# Side-chain edits in a minibinder for a putative bacterial restriction endonuclease domain

The target, from a bacterial putative restriction endonuclease domain-containing protein: MTAAPRPARYEDLFDLPENMVGEIIAGQMHTQPRPAPAHARASSALGNKVGSPFDQGNGGPGGWWILDEPELHLNADIFVPDLAGWRRERMPVLPKTAWFEMAPDWVCEVLSPATARTDRILKLPRYAAAGITHCWLIDPEVRTLEAYSNQEGHWLLLGTWGGDDEASIDPFAAVPLSLAGLWVD

The starting design, a 90-residue minibinder: SQDEIDFVEAAIADAEAEIDDSGLSVEEKLDVAFDHLWARVVKYGLEKRAAGKVADVDVSDMNAYFYEGKQNEEDAIDVLESLLEEFKSQ

This is the structural model for those sequences.
């Protein structure tokens, strides 16, 4: 006979070392160290490629907040996706708190061997239930990008791109995205 | 490109060999089967794009079955086999 431990809560994350990122998903704490170079490169490069035209309006329409590793408090879950975006008409002013309680319109996870199952099994369904409309998964090992659209709580695969592809990918299809530069050689 | 497809094909072959390994627990086989199914989703998307076609696959049923299927092993395996056959026929 096993007793269920109490659900993890936000204050449980305060004990983590500074070099660890903690999330609370379905009442359980998940932690990870600083990312490997390939992960960090893909995340940083994608943030620049999306943020320039969609957050800053350089060569694109603007109208978004594109943020690196925002802390999301959605229902009872606490997520730290690699990237997330909000349309500015939904969130005209950034909150003053250290976290966000409004679900983003787009999230991106850069996969690693240690986190891929958590992302696909636990985070994706809960992102869909929270009403996030688009999700990208980037795998730096395979050099791929998967894009999904939320259809009434279900993720619909829009497509997969890889290598040095250039493509127009929702929700940022207004500006072609080059995958060149996301990867390390 | 073909390099990404080749990489995913090798990962699929590795997963298929692990699923057949009689030394794995049921939970371990389901974890490997989940990884295998996602590799096929990635391959499917790459191949559809290479053919100039739209990928248009609902992946949430896969997650629901693996979430729930750890409590009902035989149903999860049957659903995985059906999904894999569906992807193979496309």
């Amino acid at each position: 006979m096993t007793a269920a431990p109490r659900p993890a809560r936000y204050e449980d994350l305060f004990d983590l070392p500074e070099n660890m990122v903690g999330e609370i998903i379905a009442g359980q704490m998940h932690t990870q160290p600083r990312p490997a170079p390939a992960h960090a490169r893909a995340s940083s490069a994608l943030g620049n490629k999306v943020g320039s035209p969609f957050d800053q309006g350089n060569g694109g329409p603007g109208g978004w907040w594109i943020l690196d590793e925002p802390e999301l408090h959605l229902n009872a879950d606490i997520f730290v996706p690699d990237l997330a975006g909000w349309r500015r008409e939904r969130m005209p002013v950034l909150p003053k708190t250290a976290w966000f309680e409004m679900a983003p319109d787009w999230v991106c996870e850069v996969l690693s061997p240690a986190t891929a199952r958590t992302d696909r099994i636990l985070k994706l369904p809960r992102y869909a239930a929270a009403g996030i409309t688009h999700c990208w998964l980037i795998d730096p090992e395979v050099r791929t990008l998967e894009a999904y659209s939320n259809q009434e709580g279900h993720w619909l695969l829009l497509g997969t791109w890889g290598g040095d592809d250039e493509a127009s990918i929702d929700p940022f299809a207004a500006v072609p995205l080059s995958l060149a530069g996301l990867w390390v050689d | 490109s073909q390099d990404e497809i080749d990489f995913v094909e090798a990962a699929i072959a590795d997963a298929e060999a692990e699923i057949d390994d009689s030394g794995l627990s049921v939970e371990e086989k389901l974890d490997v089967a989940f990884d295998h199914l996602w590799a096929r989703v990635v391959k499917y998307g790459l191949e559809k794009r290479a053919a100039g076609k739209v990928a248009d696959v609902d992946v949430s049923d896969m997650n629901a079955y693996f979430y729930e299927g750890k409590q009902n092993e035989e149903d999860a395996i049957d659903v995985l086999e059906s999904l894999l056959e569906e992807f193979k026929s496309q």

The target site has a helical part, with Arg117, Arg120 and Ile121, and a sheet part, with Thr144, Glu146, Tyr148 and the stretch from His154 to Gly162. The binder's second helix spans both and reaches target Asp165. The following loop and the start of the third helix make backbone hydrogen bonds with target Leu157 and Trp155.

All structures and outcomes here come from computation, with no experimental measurement. Each variant is compared with the baseline, the best design up to that point, and every edit is in the binder.

## Val41 to Met

Val41, in the second helix, only grazes target Tyr148, Leu157 and Thr160. With methionine, predicted affinity is essentially unchanged, and the baseline stays. The longer side chain rests against target Leu157, but that extra nonpolar contact apparently adds little.

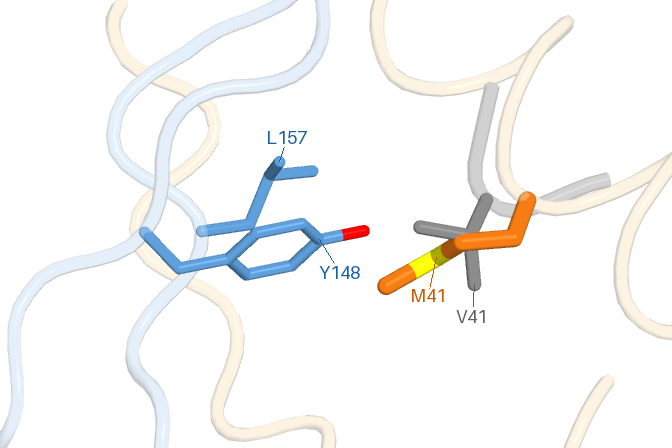
Val41 to Met beside target Tyr148 and Leu157, with the old side chain gray, the new one orange and target residues blue. Here and below, any dashes link polar atoms that lie close in one sampled model; the description keeps to bonds found in a majority of the models.

## Ala55 to Pro

Ala55 lies in the loop after the second helix, against target Leu157. Proline increases predicted affinity and joins the baseline. It touches target Leu157, Leu158 and Gly159, while binder Val57 gains contact with Leu157 and binder Asp56 leaves target Leu156. The ring probably supplies more nonpolar surface and may stiffen the loop beside the target strand.

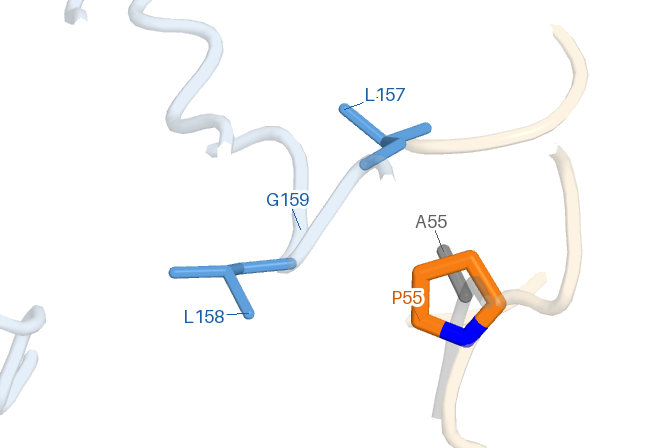
Ala55 to Pro, with target Leu157, Leu158 and Gly159.

## Glu4 to Asp

Glu4, in the first helix, touches target Thr144 and Gly162 and hydrogen-bonds to the backbone of Gly163. Shortening it to aspartate is expected to help, and the edit is kept. Asp4 has no steady target contact. Binder Phe7 also leaves target Glu141 and Val142, while binder Tyr44 gains target Leu157. These shifts do not clearly explain the gain.

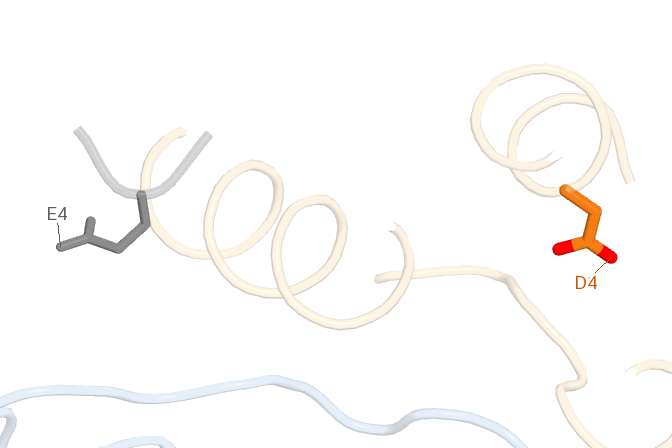
Glu4 to Asp, with the old binder laid onto the new pose and no target residue near enough to draw.

## Asp31 to Leu and Asp58 to Glu

Asp31, in the second helix, forms a salt bridge with target Arg117, and loop residue Asp58 hydrogen-bonds to target His154. Predicted affinity decreases sharply, so neither edit is kept. The variant cannot be placed reliably on the target. Leucine may suit the charged surroundings poorly, or glutamate may overreach the histidine; their effects cannot be separated.

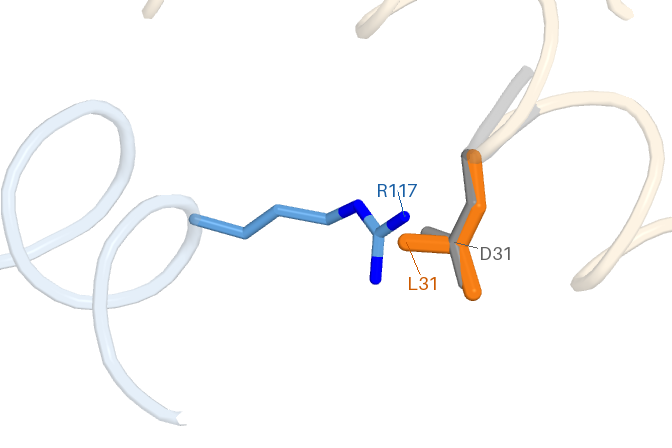
Asp31 to Leu near target Arg117, with the variant laid onto the baseline's pose.

## Gly45 to Leu

Gly45, in the second helix, sits just within reach of target Leu157 and Thr160. Leucine is expected to hurt badly, and glycine stays. No dependable model of the complex emerges. Glycine probably lets the helix approach the sheet closely, leaving no room for a bulky side chain.

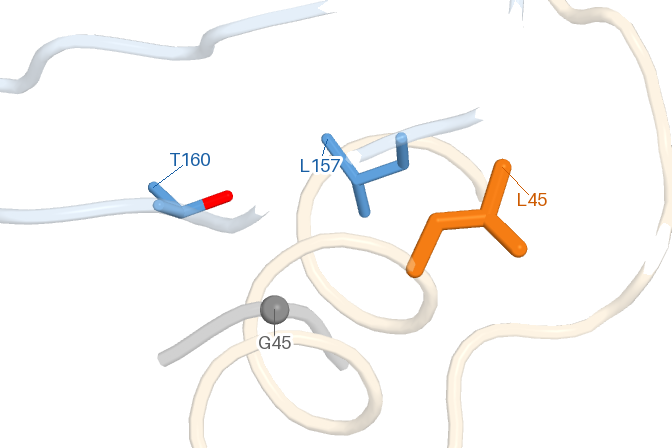
Gly45 to Leu, overlaid on the baseline's pose near target Leu157 and Thr160.

## Asp35 to Ser and Val59 to Arg

Asp35, in the second helix, makes a salt bridge with target Arg117. Val59 begins the third helix, nestling against target Tyr148 and Trp155 and pairing backbones with the latter. The edits bring a large decrease in predicted affinity and are dropped. The binder's position becomes uncertain. Serine cannot form the salt bridge, and arginine brings bulk and charge to an aromatic patch, so either could be responsible.

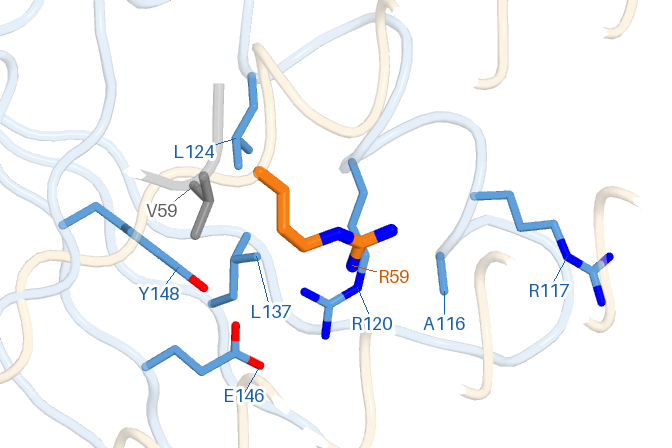
Val59 to Arg, overlaid on the baseline's pose among target residues including Arg117, Arg120, Leu124 and Tyr148.

## Asp35 to Glu and Arg49 to Leu

Both positions hold salt bridges from the second helix, Asp35 to target Arg117 and Arg49 to target Asp165. Arg49 also touches target Trp161 and hydrogen-bonds to the backbone of Thr160. Predicted affinity decreases steeply, leaving the baseline in place.

Glu35 finds no steady partner, and Leu49 keeps only target Trp161. Losing both bridges is a plausible cause, though neither edit is isolated. Notice that preserving a charge does not guarantee preserving its interaction.

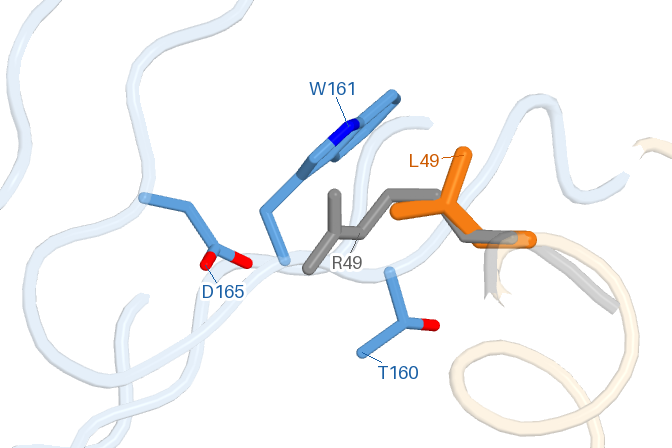
Arg49 to Leu, with target Thr160, Trp161 and Asp165.

## Trp38 to Met

Trp38, midway along the second helix, leans on target Arg120. Predicted affinity increases with methionine, giving a new baseline. Met38 still touches Arg120, although a few contacts elsewhere disappear, including binder Asn63 with target Pro125. A slim, flexible side chain may fit beside the arginine more easily than a rigid indole.

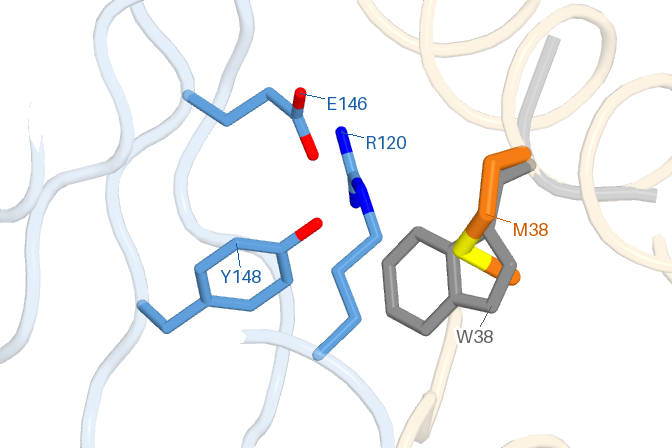
Trp38 to Met, with target Arg120, Glu146 and Tyr148.

## Val41 to Arg and Val57 to Glu

Val41 lightly brushes target Tyr148, Leu157 and Thr160, while loop residue Val57 shares a backbone hydrogen bond with target Leu157. Together the edits are expected to hurt greatly, and both valines remain. The modelled complex is too uncertain to assign contacts. One possibility is that charged groups shed water near the leucine without finding compensating partners.

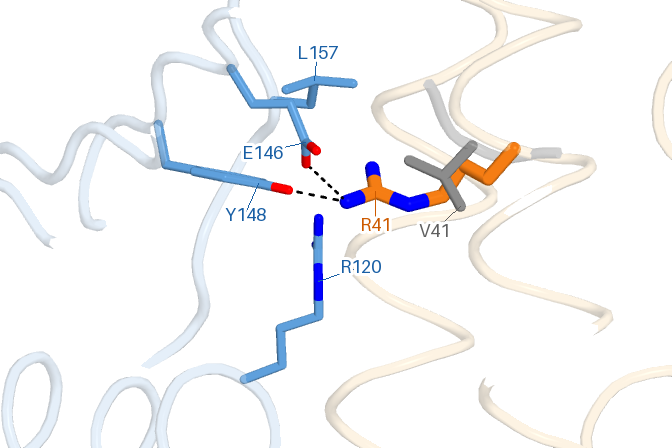
Val41 to Arg, with target Arg120, Glu146, Tyr148 and Leu157.

## Asp31 to Asn and Asp61 to Ile

Asp31 pairs with the charge of target Arg117, and Asp61, in the third helix, scarcely reaches target His154. This variant increases predicted affinity, and both edits are carried forward.

Asn31 touches target Arg117 without a salt bridge, and Ile61 remains marginal. Binder Asp58 gains contact with target Leu156, and binder Asn63 and Lys70 with target Ile121. Better seating of the loop and third helix may account for the gain, but neither edit can be credited alone. The bridge from position 31 appears dispensable.

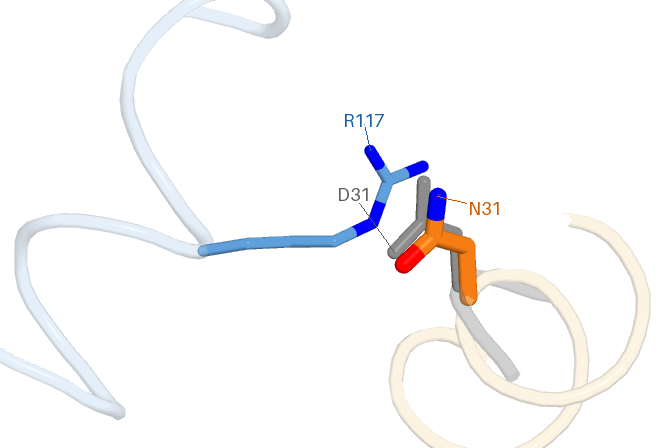
Asp31 to Asn beside target Arg117.

## Val57 to Tyr

Val57 both lies against target Leu157 and hydrogen-bonds to its backbone. With tyrosine, predicted affinity decreases greatly, so valine is retained. The backbone bond survives, but the packing is lost. A compact, beta-branched residue probably fits beside this strand better than a long aromatic one.

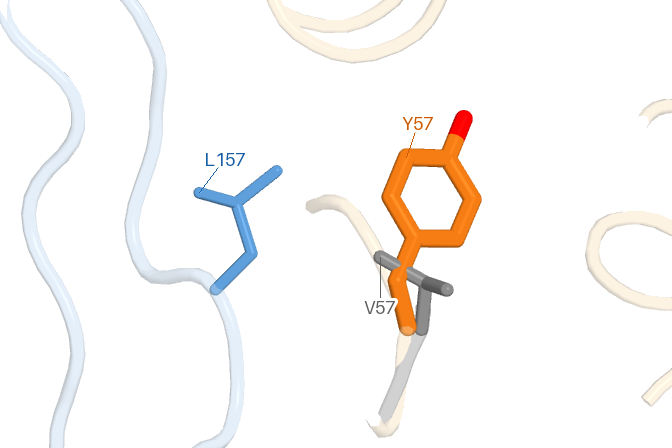
Val57 to Tyr beside target Leu157.

## Val41 to Asn and Val42 to Ala

Val41 makes only glancing contact with the target sheet, whereas its helix neighbour Val42 sits on target Thr144 and Glu146. The pair is expected to hurt severely and is set aside. Asn41 hydrogen-bonds to target Glu146 and Tyr148, but Ala42 hardly reaches the surface, and binder Val57 loses its packing with target Leu157. The new hydrogen bonds may not repay the lost packing and the cost of burying polar atoms.

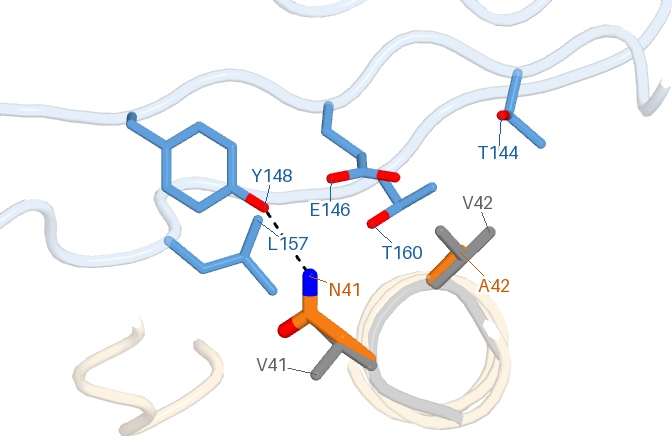
Val41 to Asn and Val42 to Ala, with target Thr144, Glu146, Tyr148, Leu157 and Thr160.

## Asp35 to Trp

Here Asp35, the salt-bridge partner of target Arg117, changes alone. The result is a large decrease in predicted affinity, and the baseline stands. The binder adopts a different pose, with Trp35 touching target Arg120, Ile121, Leu124, Leu137 and Tyr148 and hydrogen-bonding to the Arg120 backbone. These contacts apparently cannot make up for the lost salt bridge and original arrangement.

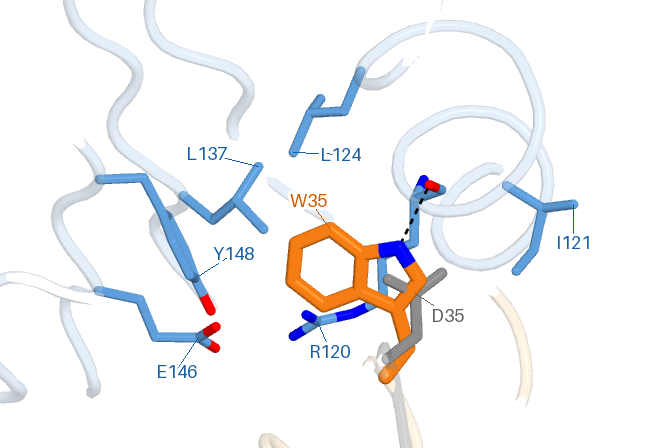
Asp35 to Trp among target Arg120, Ile121, Leu124, Leu137, Glu146 and Tyr148, with the old binder laid onto the new pose.

## Val42 to Glu

Val42 covers target Thr144 and Glu146. Glutamate is expected to hurt greatly and is not adopted. The variant has no reliable placement. A likely reason is that it replaces a snug nonpolar contact with a negative charge next to that of target Glu146.

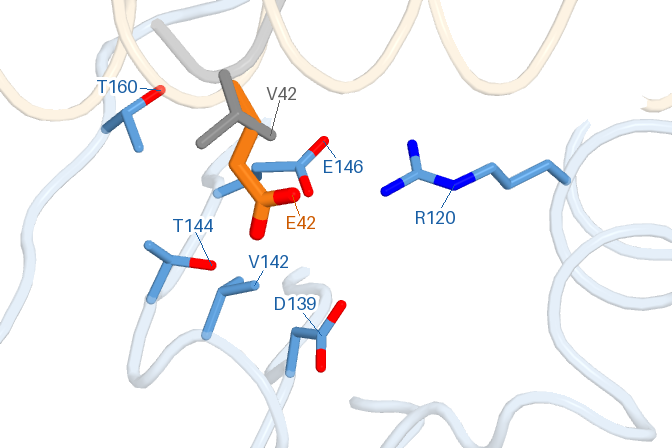
Val42 to Glu, overlaid on the baseline's pose near target residues including Arg120, Thr144, Glu146 and Thr160.

## Leu46 to Thr

Leu46, in the second helix, contacts target Thr160 and Trp161. Threonine leaves predicted affinity about level, and the baseline keeps leucine. Thr46 only skims target Thr160, but binder Val42 now touches that residue and hydrogen-bonds to it through its own backbone, perhaps offsetting the loss.

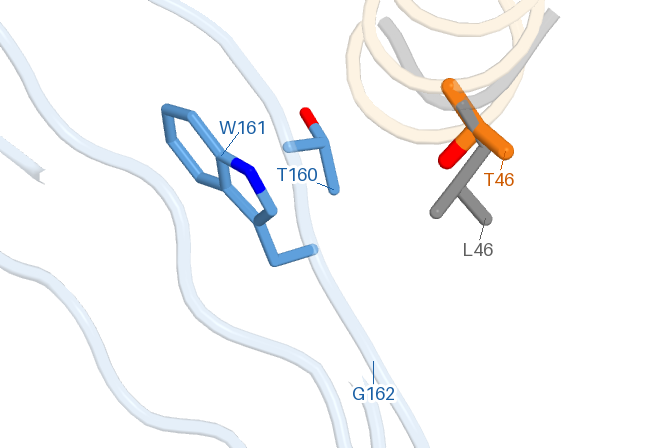
Leu46 to Thr, with target Thr160, Trp161 and Gly162.

## The resulting design

The best design of the series: SQDDIDFVEAAIADAEAEIDDSGLSVEEKLNVAFDHLMARVVKYGLEKRAAGKVPDVDVSIMNAYFYEGKQNEEDAIDVLESLLEEFKSQ

It carries Glu4 to Asp, Asp31 to Asn, Trp38 to Met, Ala55 to Pro and Asp61 to Ile. Its predicted affinity is far above that of the start, and its interface is modelled with confidence.

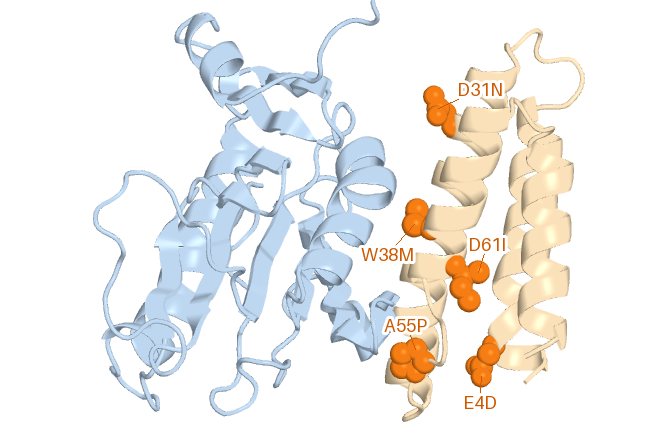
The whole final complex, with the target pale blue, the binder pale orange and side chains that differ from the start as orange spheres.

## What this target wants from a binder

Against the target sheet, the predictions favor compact, nonpolar binder residues: Val42, Gly45, Pro55 and Val57. They also favor keeping the backbone pairing of binder Val57 and Val59 with target Leu157 and Trp155, though Val59 is edited only alongside another residue.

At the target helix, they prefer flexible methionine to tryptophan at binder position 38. Binder Phe34 and Tyr67 cover target Ile121 but are never varied. The favored designs retain salt bridges from binder Asp35 to target Arg117 and from binder Arg49 to target Asp165, the latter supported only by a paired edit.

There is some freedom elsewhere in the binder. Position 41 accepts methionine, position 46 accepts threonine, position 4 prefers aspartate to glutamate, and Asn31 with Ile61 is favored over two aspartates. The predictions argue against bulk at positions 35, 45 and 57 and negative charge at 42. Less certainly, because the edits come in pairs, they also discourage charged side chains at 41, 57 and 59.